The starting design is a 94-residue minibinder whose second and third helices lie against a largely helical target, the small subunit of a phage terminase from Ruminococcus.

Target sequence: MAKTKKNLSELRKAVDSCEPAKRELGIKLLDQLEYMEDLLSEYQKKIKAEGAIIEATNGNGFTVKTEHPASKAYAALIGKYNAMAKTVEDIILDSLQKSEGDELLEFLGGAKR

Starting binder: MSFLRRLLRIARKAFFKRVETYLPPDAGDPEEVFERIFSSAMKPFQPEEEEPKDPIEALRHGIKVRILYRSLQRLDRRVRREIRRRRRRARRRR

Predicted starting complex, target first:
């Protein structure tokens, strides 16, 4: 794709603040998530244009209603997307925890009477 | 107002009330202190003004929502632990 999507740009900023090894992994995972979003978009377009229930001719020549093949692929890809997203969430949360905990605790300590 | 923005607003109010309750009166303005801590904790996540319009945008938005929610849970647990530690310490010095 020619341009970075806005929604992921905030996640990329968060990953850029991580430790080098986690940063490299996070960047690769975000690139993969963007690729998966493109695939999801393609499946979504097909389903929208053709409908979630399509007609197919069986071996007897009769028309039956069946689920669009892209519908199953779409649902499966969402599952994989969410699983990969969880790793990105863990990377970002680990970085945030190291930074934020010390600041809060020092402040509460300084507030001791 | 987007769901993320609403969630942030509710969470900010709840956390501020907790800090106000447990911050000693002579430690400064609770609102200024809370804003400094909360902004640092949530710095990577700026709320969007719009609700997601399609399922893929909603999926992406959900990542941010879950990170925010989990960050607030972790922060709340750490604050509670530290307050308990300080209260225990104070009892021993009496």
């Amino acid at each position: 794709m020619a341009k970075t999507k806005k929604n992921l740009s905030e996640l990329r900023k968060a990953v850029d603040s991580c430790e080098p090894a986690k940063r490299e992994l996070g960047i690769k995972l975000l690139d993969q998530l963007e690729y998966m979003e493109d695939l999801l978009s393609e499946y979504q377009k097909k389903i929208k244009a053709e409908g979630a229930i399509i007609e197919a001719t069986n071996g007897n020549g009769f028309t039956v209603k069946t689920e669009h093949p892209a519908s199953k692929a779409y649902a499966a890809l969402i599952g994989k997307y969410n699983a990969m997203a969880k790793t990105v969430e863990d990377i970002i949360l680990d970085s945030l925890q190291k930074s934020e905990g010390d600041e809060l605790l020092e402040f509460l300590g300084g507030a001791k009477r | 107002m987007s769901f993320l923005r609403r969630l942030l607003r509710i969470a900010r109010k709840a956390f501020f009330k907790r800090v106000e309750t447990y911050l000693p009166p002579d430690a400064g303005d609770p609102e200024e202190v809370f804003e400094r801590i909360f902004s640092s904790a949530m710095k990577p996540f700026q709320p969007e003004e719009e609700e997601p319009k399609d399922p893929i945008e909603a999926l992406r938005h959900g990542i941010k929502v879950r990170i925010l929610y989990r960050s607030l849970q972790r922060l709340d647990r750490r604050v509670r632990r530290e307050i308990r530690r300080r209260r225990r310490r104070a009892r021993r010095r009496r």

Binder helix 3 supplies most of the interface. Its I56, L59, I63 and I67 cover a nonpolar stretch that includes target L40, Y81, L11 and I92, while its R60, R66 and R70 form salt bridges with target E37, E89 and D90. Farther along, helices 2 and 3 meet the target's last helix around L104, F107 and L108.

Every structure here, and every gain, loss or tie, is computed rather than measured. Each step mutates the template, meaning the best design so far, and is compared with it. Mutations always refer to the binder.

What happens when I67K/R78Q is introduced into helix 3?

Result: The modelled interface deteriorates, and the starting design remains the template. Binder I67 lay against target E89, I92 and L93, while binder R78 hydrogen-bonded to the backbone of target Q97. The variant cannot be placed reliably, so its contacts are unknown. A charge among nonpolar side chains could be costly, as could losing the hydrogen bond.

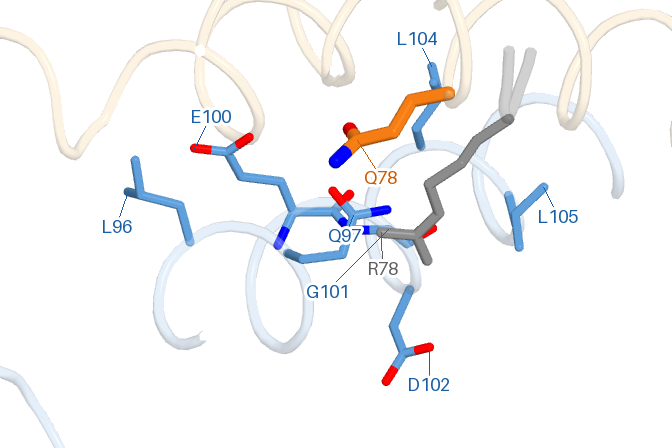
R78Q is overlaid on the earlier pose near target Q97, G101 and L104, with the old side chain gray, the new one orange and target residues blue. Here and below, any dashes link polar atoms that lie close in one sampled model; only those that persist from model to model count as bonds in the text.

How does P44D in helix 2 fare?

Result: The modelled interface deteriorates, so proline stays. Binder P44 rested on target A14 and L96. No dependable pose emerges for the variant, but a charged aspartate plausibly suits these nonpolar neighbours less well than a proline ring.

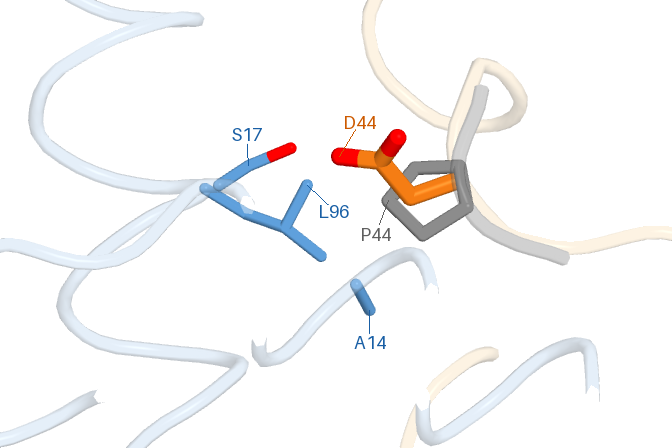
P44D is shown with target A14, S17 and L96.

What does I56F/K64R do in helix 3?

Result: This pair worsens the modelled interface and is dropped. Binder I56 fitted against target E37, L40 and S41, and binder K64 formed a salt bridge with target E10. Arginine keeps the charge, so the bulky phenylalanine may be the problem, but the variant's placement is uncertain and neither mutation is tested alone.

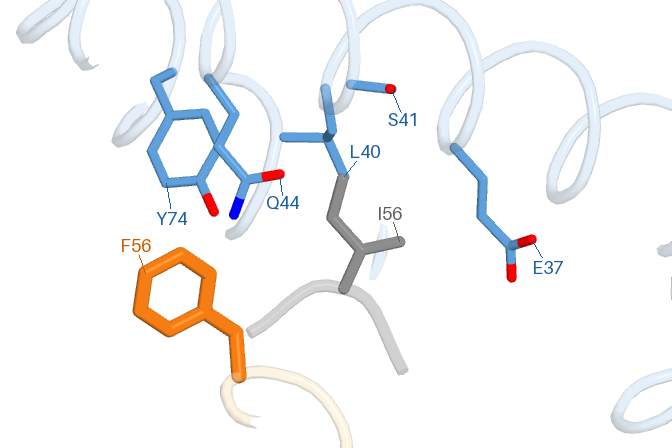
I56F is overlaid on the earlier pose beside target E37, L40 and S41.

What follows from R5E, a charge reversal in helix 1?

Result: The modelled interface improves, and R5E enters the template. Neither side chain keeps a steady contact with the target, so direct interactions do not explain the gain. Elsewhere, binder F15, L23 and M42 now reach target L104, L108 and L96, respectively. Some contacts disappear, including the hydrogen bond from binder S40 to target E103.

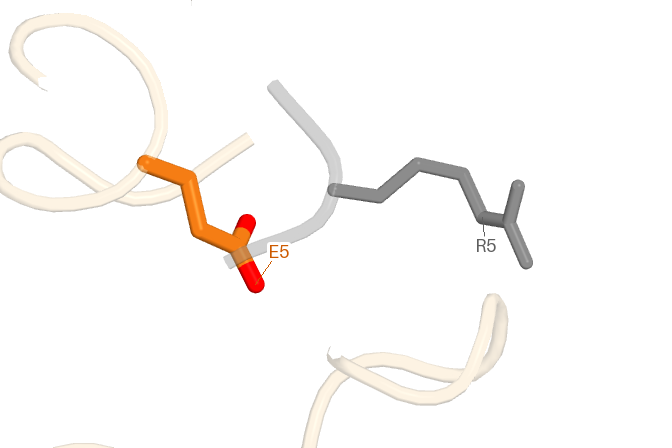
R5E is shown with the old binder overlaid on the new pose and no target residue close enough to draw.

Where does R85K, late in helix 3, lead?

Result: The modelled interface is essentially unchanged, and the template keeps R85. Both side chains are positive and neither engages the target consistently, which probably explains the tie.

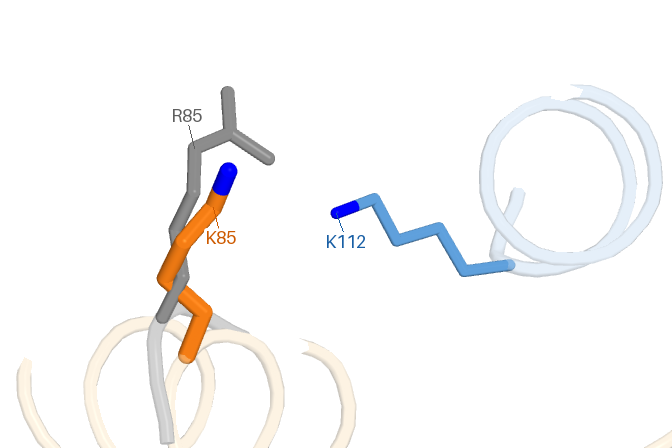
R85K is shown with target K112.

How does the design respond to E31K/I37V in helix 2?

Result: The modelled interface deteriorates sharply, and neither mutation is kept. Binder position 31 has no lasting target contact in either form. Binder I37 touched target E103, but valine, one carbon shorter, loses that contact, and binder F45 also leaves target L11 and A14. Reduced packing is a possible cause, though the charge reversal may contribute.

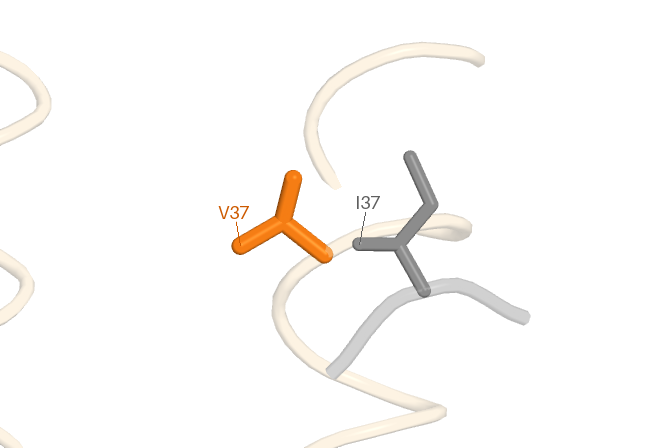
I37V is shown with the old binder overlaid on the new pose and no target residue within drawing range.

What is the effect of L23Y/V79A?

Result: The modelled interface deteriorates, leaving the template as it is. In a binder loop, L23 touched target L108, whereas tyrosine meets target F107. In helix 3, binder V79 grazed target L105 and L108, whereas alanine sits against target L104. New contacts appear elsewhere, but perhaps cannot offset the lost packing of binder F15 and M42 and the broken salt bridge from binder R74 to target D94.

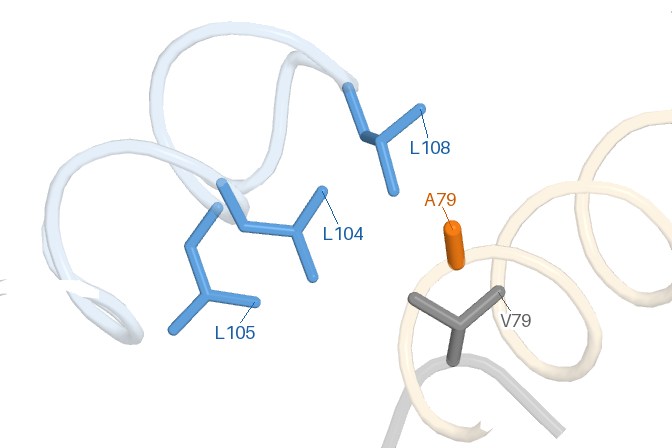
V79A is shown with target L104, L105 and L108.

What if two arginines are replaced, as in R36V/R89Y?

Result: A large deterioration of the modelled interface follows, so both arginines stay. Neither had a steady target contact, nor does the new tyrosine. Binder V36 finds a nonpolar partner in target F107, but the pose shifts, and binder F15, M42 and F45 lose packing on target L104, L96 and L11. The new contact may come at the expense of the wider fit.

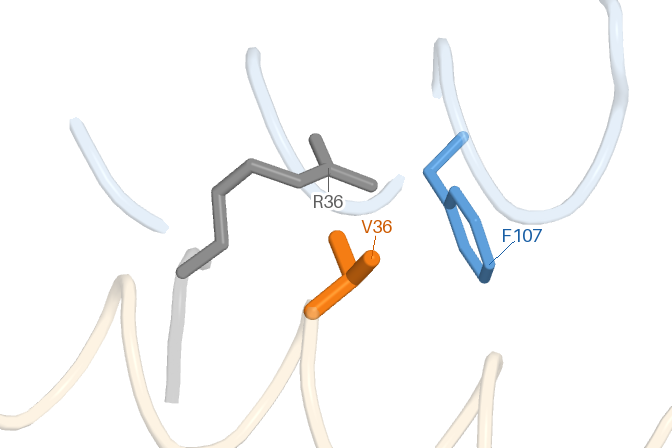
R36V is shown beside target F107, with the old binder overlaid on the new pose.

How does L75V/R86K in helix 3 turn out?

Result: The modelled interface becomes much worse, and the pair is discarded. Binder L75 covered target G101 and L104, while valine reaches only L104. Binder R86 brushed target L108 and G109, and lysine hydrogen-bonds to the G109 backbone. Valine's shorter reach and lower helix propensity might outweigh that bond, although the two mutations cannot be separated.

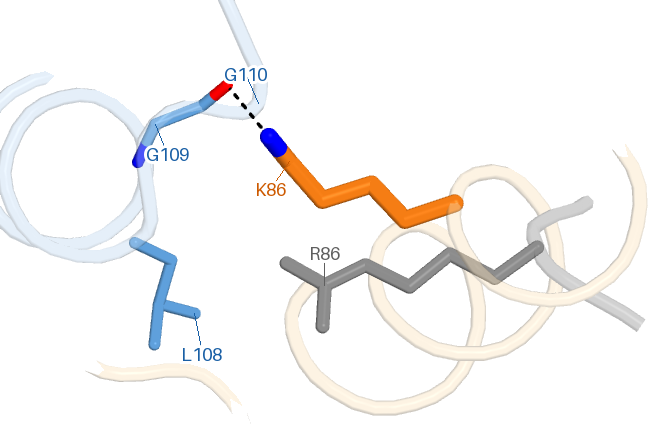
R86K is shown with target L108, G109 and G110.

What comes of V19L in helix 1?

Result: The modelled interface holds about level, and V19 remains. Valine only skimmed target L108, and the longer leucine settles against it. There seems to be room for the extra carbon, but little reward.

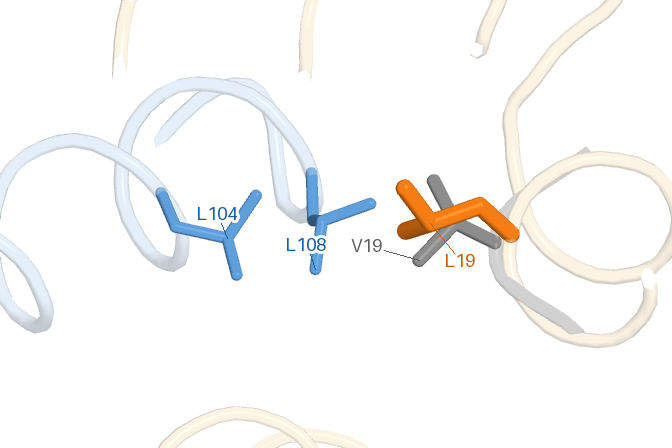
V19L is shown with target L104 and L108.

What happens with P44R?

Result: The modelled interface deteriorates, and the template retains proline. In this template, binder P44 touches target E10. Arginine lies against target L96 instead, forming no salt bridge, while binder M42 loses L96 and binder A41 loses target E100. The long, charged side chain may disturb its neighbours' packing.

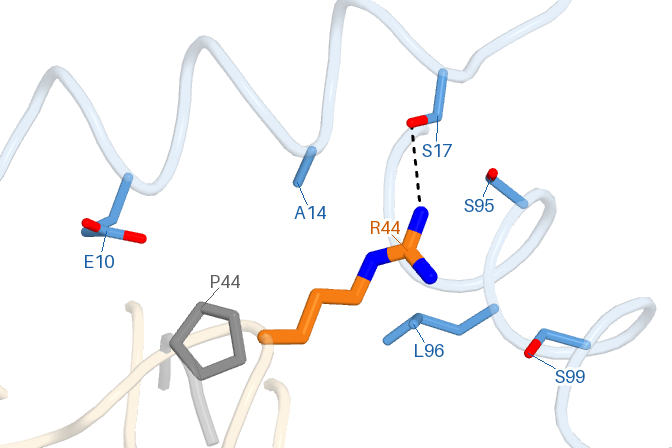
P44R is shown with target E10, A14 and L96.

How does K64E/R74K affect the design?

Result: The modelled interface deteriorates greatly, and the template stands. Binder K64 lightly touched target E10 and L11, while binder R74 lay along target L93 and Q97 and formed a salt bridge with D94. The variant's pose is too uncertain to read. Glutamate might repel target E10, and lysine might not reproduce the interactions of arginine's broad, flat tip.

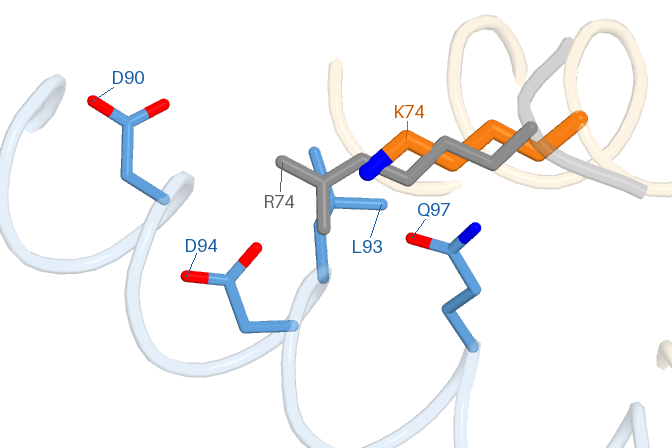
R74K is shown with target L93, D94 and Q97.

What about A41Y/I63V, which enlarges one side chain and trims another?

Result: The modelled interface is far poorer, so neither is carried forward. Binder position 41 touches target E100 both before and after. Binder I63 nestled among target L11, Y81, A85 and E89, but valine loses Y81 and A85. An underfilled nonpolar site is a reasonable explanation, though the tyrosine's bulk may also matter.

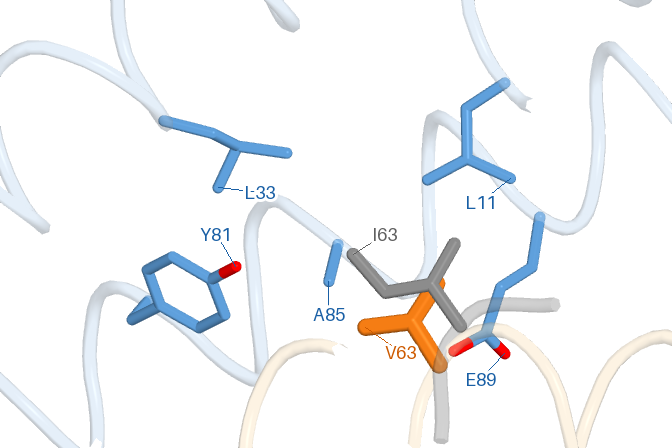
I63V is shown with target L11, Y81, A85 and E89.

What does F45V/I63N bring?

Result: The modelled interface deteriorates steeply, and the pair is set aside. Binder F45, in a loop, spanned target L11, A14, I92 and L96, whereas valine holds no steady contact. At binder position 63, asparagine leaves the isoleucine's site and only grazes target N7, with the binder in a different pose. Removing two hydrophobic side chains that share target L11 probably takes away an anchor.

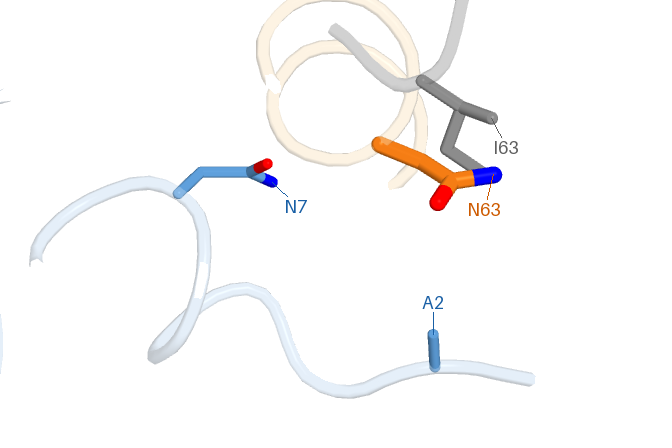
I63N is shown near target A2 and N7, with the old binder overlaid on the new pose.

How does V33A/P44L in helix 2 fare?

Result: The modelled interface improves greatly, and both mutations join R5E in the template. Binder L44 meets nonpolar target L11, where proline touched charged E10. Binder A33 keeps valine's contact with target F107, which binder F15 and V19 now also reach, although F15 gives up target L104. Binder P24 replaces L23 against target L108. Leucine may offer a better hydrophobic match, and alanine may let neighbours close around the target's aromatic ring, but neither can be credited alone.

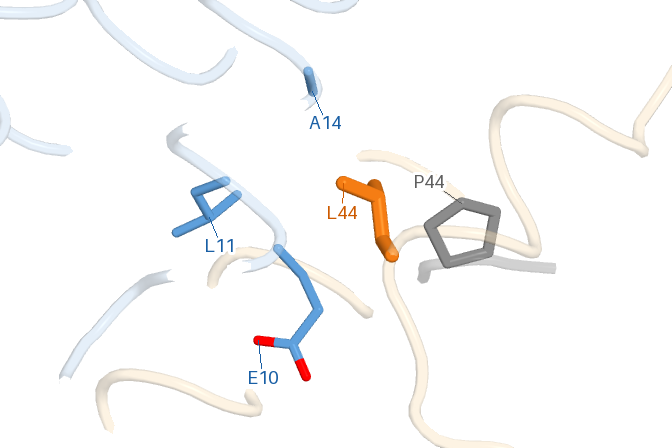
P44L is shown with target E10, L11 and A14.

What is the outcome of K17R in helix 1?

Result: There is no appreciable change in the modelled interface, and K17 stays. Neither side chain has a steady target partner and the charge is preserved, so the target probably encounters much the same surface.

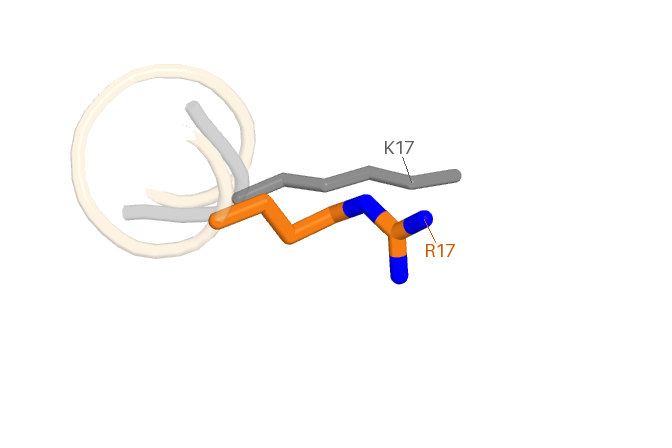
K17R is shown with no target residue near enough to draw.

What happens when E82R reverses a charge in helix 3?

Result: The modelled interface deteriorates severely, and the template keeps E82. Glutamate lay against target L105, whereas arginine touches target L108, and binder F15 loses target F107. Another positive charge in this arginine-rich helix may unsettle the local arrangement, but the contacts alone do not explain so large a loss.

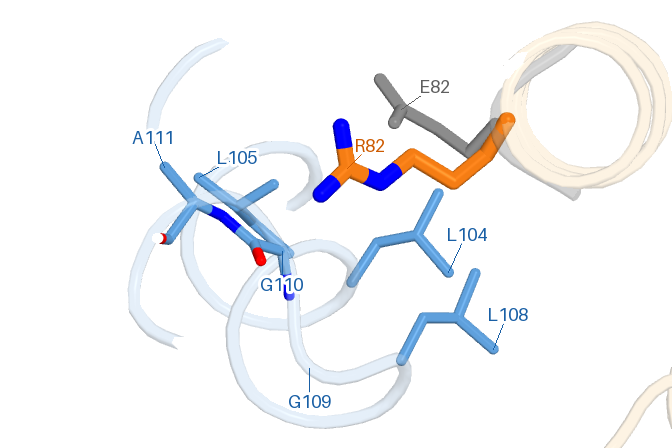
E82R is shown with target L104, L105 and L108.

The best design overall is R5E/V33A/P44L, whose interface is confidently predicted and far better than the modelled starting one.

Final binder: MSFLERLLRIARKAFFKRVETYLPPDAGDPEEAFERIFSSAMKLFQPEEEEPKDPIEALRHGIKVRILYRSLQRLDRRVRREIRRRRRRARRRR

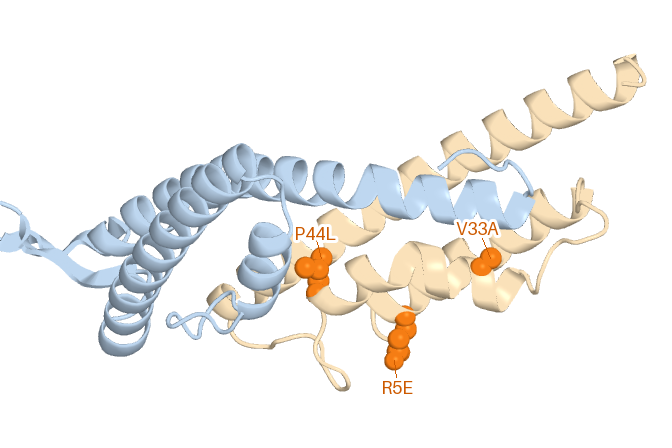
The final complex is shown with the target pale blue, the binder pale orange and the side chains of R5E/V33A/P44L as orange spheres.

What does this target want from a binder? The predictions favor a hydrophobic ridge of binder I56, L59, I63 and I67, running from target L40 past Y81 and L11 to I92 and L93. Positive side chains border it: binder R60, R66, R70 and R74 pair with acidic target E37, E89, D90 and E100. Nearby, the favored design places nonpolar binder L44 against target L11, a choice tested only together with the small A33.

At the target's last helix, the predictions favor a nonpolar cradle, with binder F15, V19, L23, P30 and A33 around target F107, and binder I37, L75 and V79 against target L104. They also prefer glutamate to arginine at binder positions 5 and 82, for reasons the contacts leave unclear.

The clearest things to avoid in the binder are aspartate or arginine at 44 and arginine at 82. Less certainly, because the evidence comes from paired mutations, the predictions disfavor shrinking I37, F45, I63, L75 or V79, enlarging I56, making 63 or 67 polar, and placing a negative charge at 64 near target E10.